Biochemist: The target is an OmpR/PhoB-type domain-containing protein from Actinomycetota, possibly just one domain of it: MIVGEHKKMSSTTSGLSPQEHAVYSVLETHKGRVVSRYNLVREAQLTELSDRRCDALISAIRGHLGSDRIVTVRRRGWMLTD

The starting antibody Fv, numbered sequentially along each chain, is: VH: EVQLVQSGPELKKPGASVKVSCKASGYTFTEYLLNWVRQAPGQGLEWMGWIIVILGEPTYADDFKGRFVFSLDTSVSTAYLQISSLKAEDTAVYYCERGLKFDNWGQGTLVTVSS VL: DIQVTQSPSSLSASVGDRVTITCITSTDVGKKLNWYQQKPGKVPKLLISGATTLQPGVPSRFSGSGSGTDFTLTISSLQPEDVATYYCLQLRGKQLTFGQGTKVEIK

This is the structural model for those sequences.
């Protein structure tokens, strides 16, 4: 059995970790607008995150919600389109 | 104040091309995606697609893949819609719109295609 | 593509009447559905975002409900200034879809 029983991908925010939910909430507040890494971690109150850890949170959110809902804007940040 | 100011009305014959402009002001142009929306006379709204301005990356609605091209000139904060091989059914008001709330619209550009 | 069926296509009601407009999507869109009002010669105005969130400056007689596939816009007491065409917009994924519109008139 995989870690956790019957865990499955969802199209909702249920099942996101607290940090993932915080990041998603910032993106949702600014939907259709580019959010820089700096503003993302600051508004999510995660200012101690490394760049690598922030990228991991985004990747986890994509894995949970679907890959086509967050656009990566190289060197500028991310945009939620859904 | 956010503004999207579009080019004036166009009268065209079938087979011609048209290029509608949408000049943005009051915000950082590359910060938002822009939508194009069509409304034929007396008809409903149709989403045509969007362009992610910072990337120059268009996405077209399925019904608008082909003759419709979105482009940008970021040096003058302007988006363009080009329609080639115009048909009578392309007669409509064309709107640009900022973001995914659909709460910041250009004034619309009437394109009339008649023989 | 996600289909959106809006009904009715038109309605006529008296001032003070409760008006209900529905949108049904072909697949589950969660709460990714907005409602707009368009008066003749004007651009659309956002009324309700996220199925239920009333926008600032929109009269409280407007409300939205639903999630998944079935959505409703309600005007609790129709006023003369509410004569307009109303649209829903589904916003899930990369293919957005407007409903066909509902024209609301006063008897």

Structural biologist: All structures and outcomes here come from computer prediction, without laboratory measurement.

Biochemist: Is predicted binding lower or higher after heavy-chain W50L?

Structural biologist: Lower. Neither this variant nor the starting design has a reliable pose, so contacts cannot explain it. W50 stays.

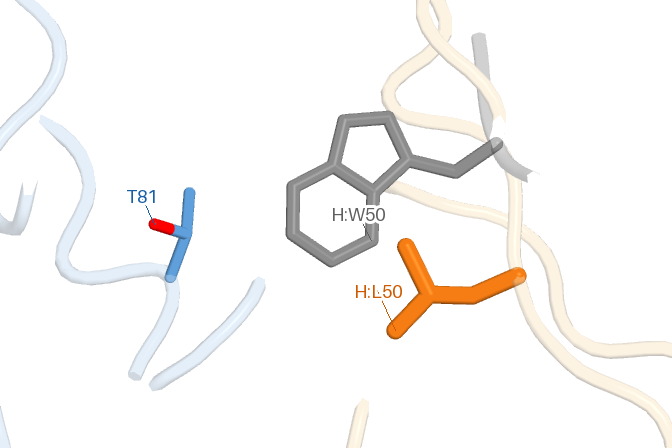
Heavy-chain W50L near target T81, with the old side chain gray, the new one orange and target residues blue. Here and below, any dashes link polar atoms that lie close in one sampled model; the text counts only contacts that most of the models share.

Biochemist: What is the net effect of heavy-chain T30W + light-chain G30D?

Structural biologist: A predicted gain, and a credible pose emerges. Heavy-chain W30 lays its broad ring against target V34 and R76, while light-chain D30 hydrogen-bonds to target S10. Either could be responsible, and both carry forward.

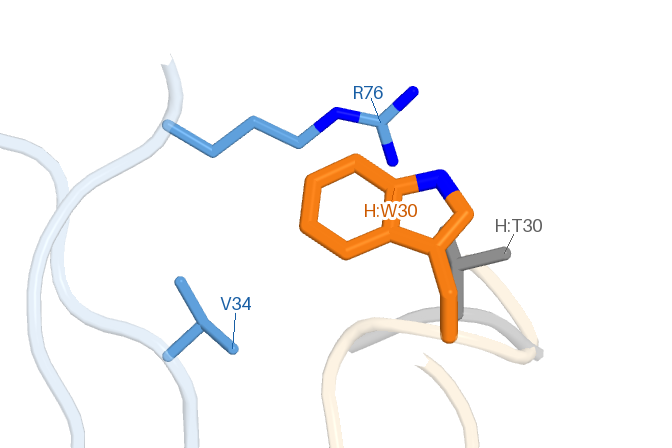
Heavy-chain T30W with target V34 and R76.

Biochemist: Suppose we add heavy-chain I54W. Would the antibody become a poorer binder?

Structural biologist: No, a better one in the prediction. Isoleucine rested against target V73; tryptophan also reaches R76 and hydrogen-bonds to the R74 backbone, so a larger ring with a hydrogen-bond donor seems to suit this spot. Heavy-chain L33 and I52 now meet target M79 and V71, respectively, and light-chain D30 meets target S11. W54 is kept.

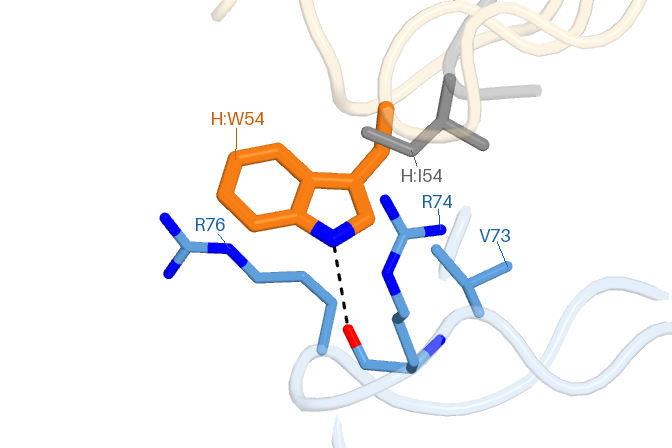
Heavy-chain I54W with target V73, R74 and R76.

Biochemist: Should I expect heavy-chain L100M + light-chain G93N to boost binding?

Structural biologist: Yes, a boost is predicted, though the replaced residues' contacts don't explain it. Methionine keeps leucine's packing against target K31 and G32 but loses T81, and asparagine only grazes target D82, to which glycine's backbone hydrogen-bonded. The gain may lie elsewhere: light-chain D30 trades its target S11 contact for hydrogen bonds to S10 and T12, and light-chain K32 bonds to target Y24. The pair joins the best design so far.

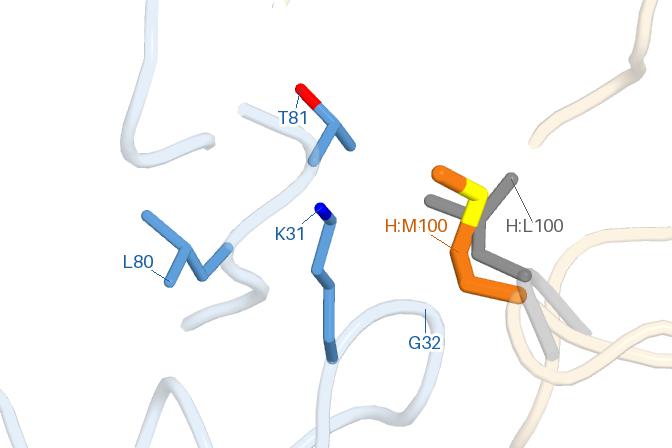
Heavy-chain L100M with target K31, G32, L80 and T81.

Biochemist: Does light-chain K94S lower or raise predicted binding?

Structural biologist: It lowers it sharply, leaving no dependable pose. This CDR-L3 lysine lies against target D68 and hydrogen-bonds to its backbone and to T81. Serine is uncharged and probably too short to span them, so K94 stays.

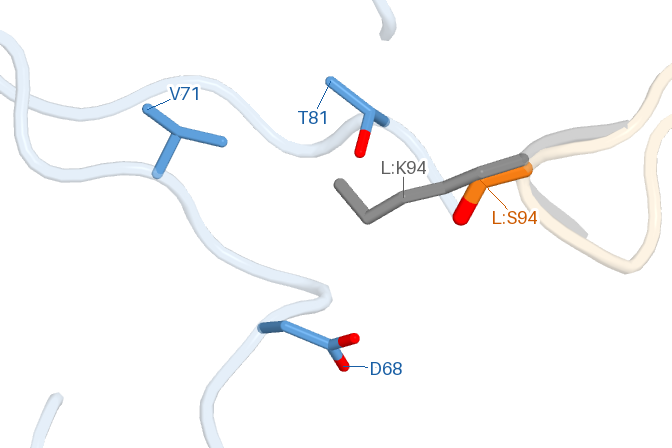
Light-chain K94S laid onto the earlier pose, with target D68, V71 and T81.

Biochemist: What is the net effect of heavy-chain I52V + L55W?

Structural biologist: A large predicted loss, with no reliable pose. In CDR-H2, I52 nestles against target V71 and M79, while L55 merely skims V71 through R74. Valine may fall short or tryptophan may crowd the surface; this variant cannot tell us which. Both are dropped.

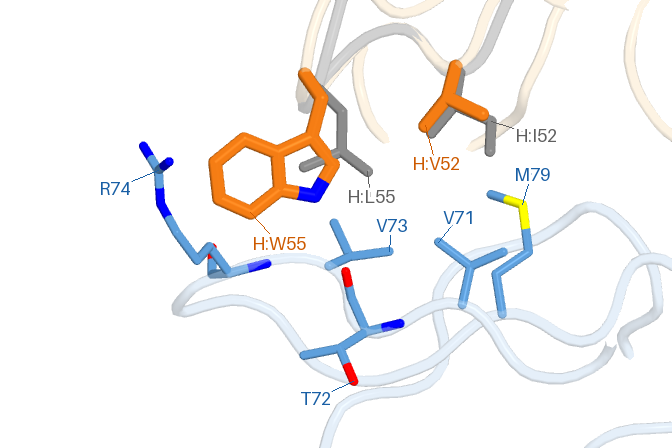
Heavy-chain L55W + I52V laid onto the earlier pose, with target V71, T72, V73, R74 and M79.

Biochemist: With heavy-chain W30T + light-chain D30S, would it be a poorer binder?

Structural biologist: Yes, far poorer by prediction, and the pose becomes uncertain. The variant removes both the ring covering target V34 and R76 and the carboxylate bonded to target S10 and T12. Either loss could matter, and neither replacement is kept.

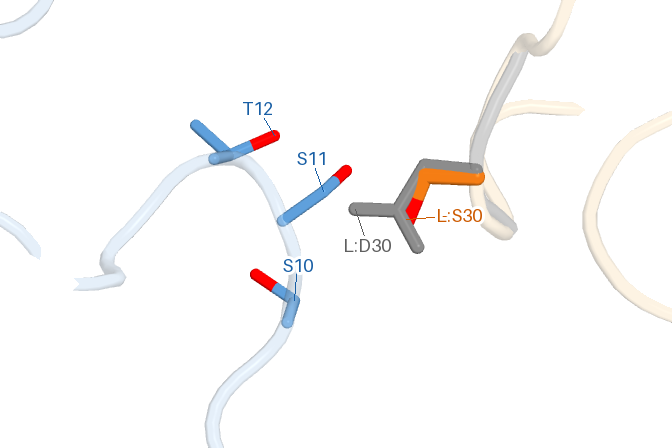
Light-chain D30S laid onto the earlier pose, with target S10, S11 and T12.

Biochemist: Should I expect a boost from light-chain L91Q?

Structural biologist: Yes, the prediction improves. Leucine and glutamine both hydrogen-bond through their backbone to target K31, and the only new contact is light-chain K32 against target T12. A polar residue may sit more comfortably near the target's lysine, but the contacts don't establish that. Q91 carries forward.

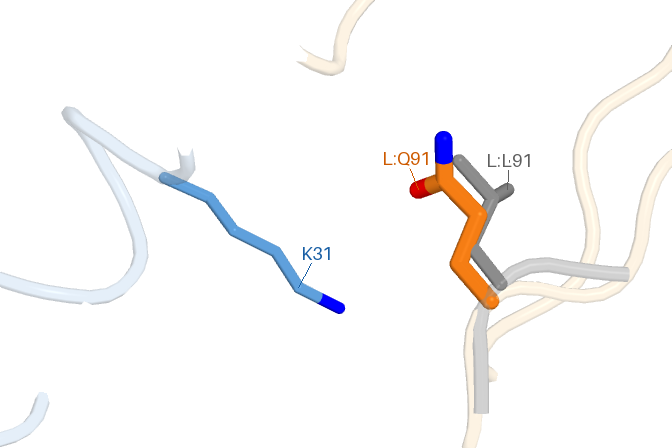
Light-chain L91Q with target K31.

Biochemist: Is predicted binding lower or higher with heavy-chain I52L?

Structural biologist: Much lower. Leucine still meets target V71 but loses M79, and heavy-chain W54 loses its bond to the target R74 backbone. The two side chains are the same size, so isoleucine's branching probably matters. I52 stays.

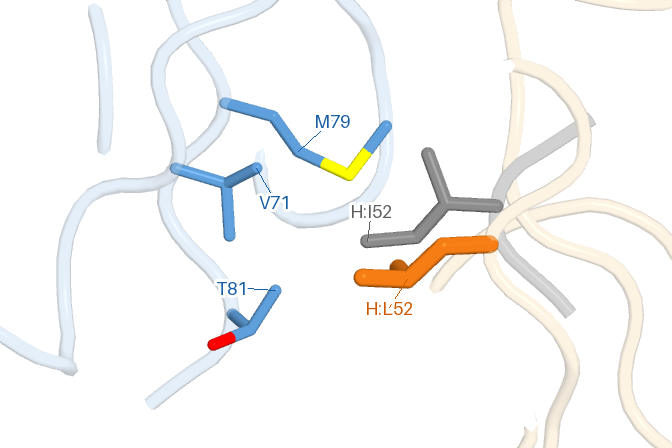
Heavy-chain I52L with target V71, M79 and T81.

Biochemist: What does heavy-chain G99A do on balance?

Structural biologist: It brings a large predicted loss, and no trustworthy pose remains. This CDR-H3 glycine only brushes target G32. Perhaps even a methyl group has no room, or the loop needs glycine's backbone freedom. G99 is retained.

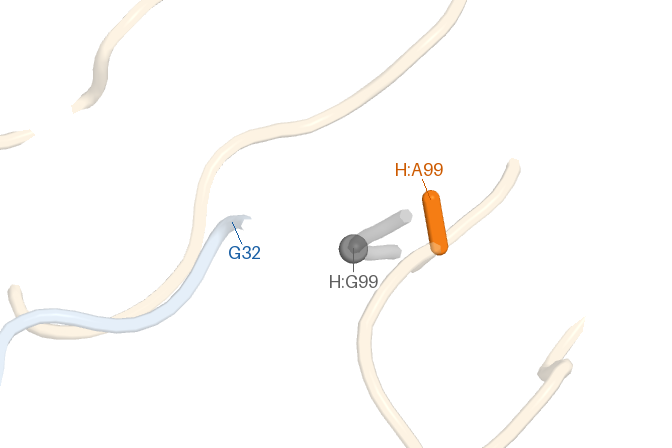
Heavy-chain G99A laid onto the earlier pose, with target G32.

Biochemist: Suppose heavy-chain W50Y were present. Would binding suffer?

Structural biologist: Yes, it is predicted to weaken. Tryptophan presses against target T81, which tyrosine hardly reaches. Heavy-chain I52 also loses target V71 and M79, and W54 its bond to target R74. The larger ring may brace CDR-H2, which would also fit the decline with leucine. W50 stays.

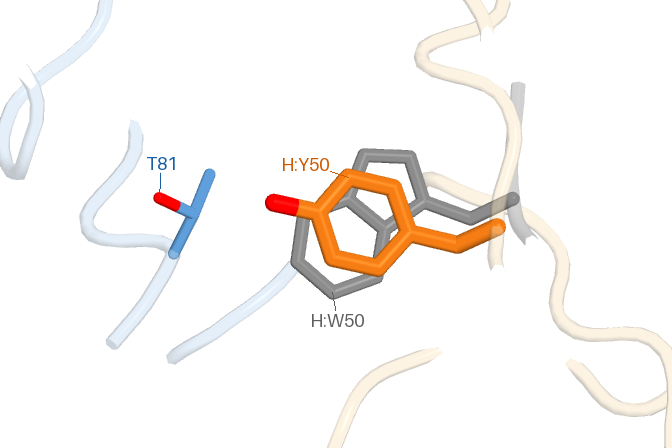
Heavy-chain W50Y with target T81.

Biochemist: Is heavy-chain L33D likely to boost binding?

Structural biologist: No, expect a steep decline, with no convincing pose. Leucine sits against target G32 and M79 and shares a backbone hydrogen bond with G32. Burying a charge against that nonpolar patch is probably costly, so L33 stays.

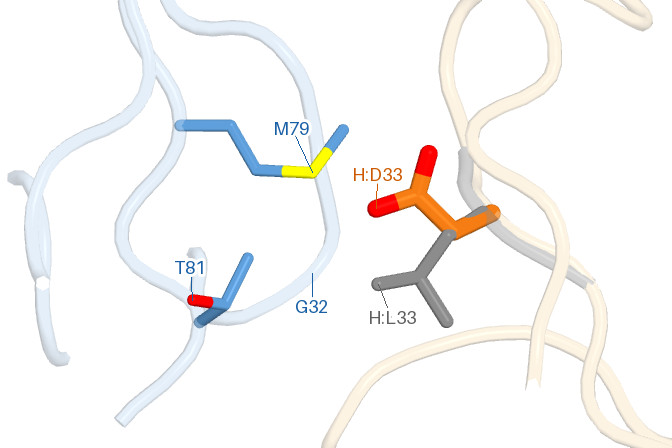
Heavy-chain L33D laid onto the earlier pose, with target G32, M79 and T81.

Biochemist: Does predicted binding fall or rise after heavy-chain E31Q?

Structural biologist: It falls. Glutamine keeps the backbone hydrogen bond with target V34, but glutamate's salt bridge to target R33 becomes simple packing. Their shapes are so similar that charge is the likely cause. E31 stays.

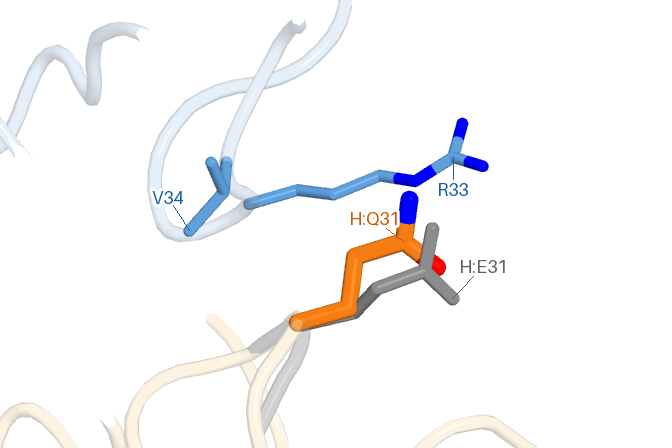
Heavy-chain E31Q with target R33 and V34.

Biochemist: What is the net effect of heavy-chain G99L?

Structural biologist: A large predicted loss, without a reliable pose. As with alanine, adding a side chain where glycine skims target G32 may cause crowding or strain the loop. Glycine remains.

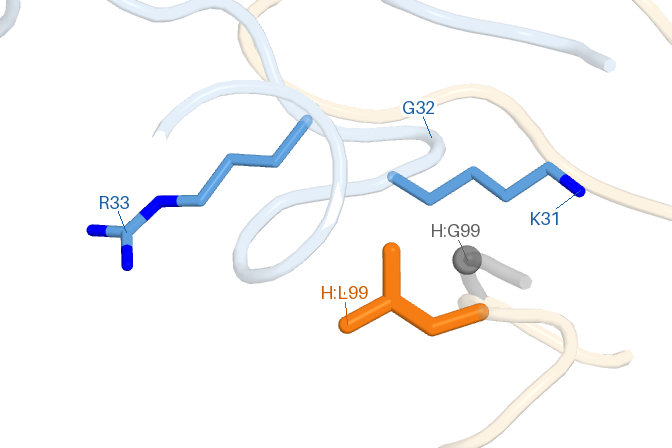
Heavy-chain G99L laid onto the earlier pose, with target K31, G32 and R33.

Biochemist: Would heavy-chain Y32R + light-chain D30N make a poorer binder?

Structural biologist: Yes, a much poorer one in the prediction, with no credible pose. Heavy-chain Y32 packs against and hydrogen-bonds to target R33, which another arginine could repel. Asparagine might also weaken light-chain D30's hydrogen bonds to target S10 and T12. The effects cannot be separated, and both replacements are dropped.

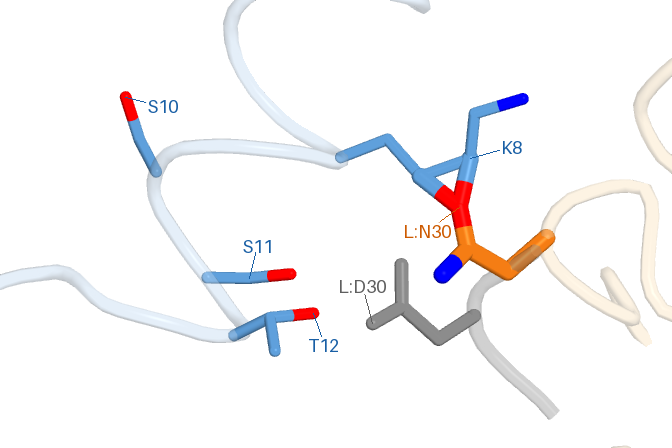
Light-chain D30N with target K8, S10, S11 and T12.

Biochemist: Which design is best overall?

Structural biologist: The one with heavy-chain T30W + I54W + L100M and light-chain G30D + L91Q + G93N. It has a confidently modelled interface and far better predicted binding than the start: VH: EVQLVQSGPELKKPGASVKVSCKASGYTFWEYLLNWVRQAPGQGLEWMGWIIVWLGEPTYADDFKGRFVFSLDTSVSTAYLQISSLKAEDTAVYYCERGMKFDNWGQGTLVTVSS VL: DIQVTQSPSSLSASVGDRVTITCITSTDVDKKLNWYQQKPGKVPKLLISGATTLQPGVPSRFSGSGSGTDFTLTISSLQPEDVATYYCLQQRNKQLTFGQGTKVEIK

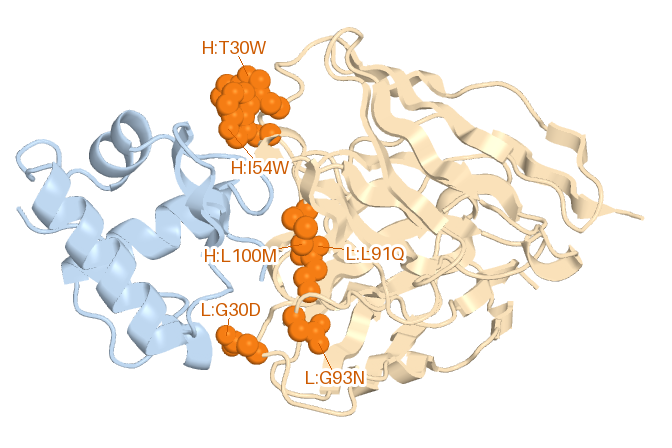
The final complex, with the target pale blue, the antibody pale orange and side chains that differ from the start as orange spheres.

Biochemist: What does this target want from a binder?

Structural biologist: The predictions favor large or nonpolar heavy-chain residues over the target's strands: W54 on V73 and R76, W50 on T81, I52 on V71 and M79, and L33 on M79. At the target's K31–V34 loop, they favor an acid at heavy-chain 31 facing R33 and glycine at 99. Heavy-chain W30, Y32 and M100 also contact that loop, though each was changed only in combination.

The favored light chain is polar: Q91 near target K31, a long, positive K94 reaching target D68, T81 and D82, K32 pairing with target E28, and D30 bonding to target S10 and T12, although those last two lack individual tests.

The predictions argue against smaller residues at heavy-chain 50 or light-chain 94 and, in the heavy chain, against altered branching at 52, an acid at 33, a lost charge at 31 or added bulk at 99.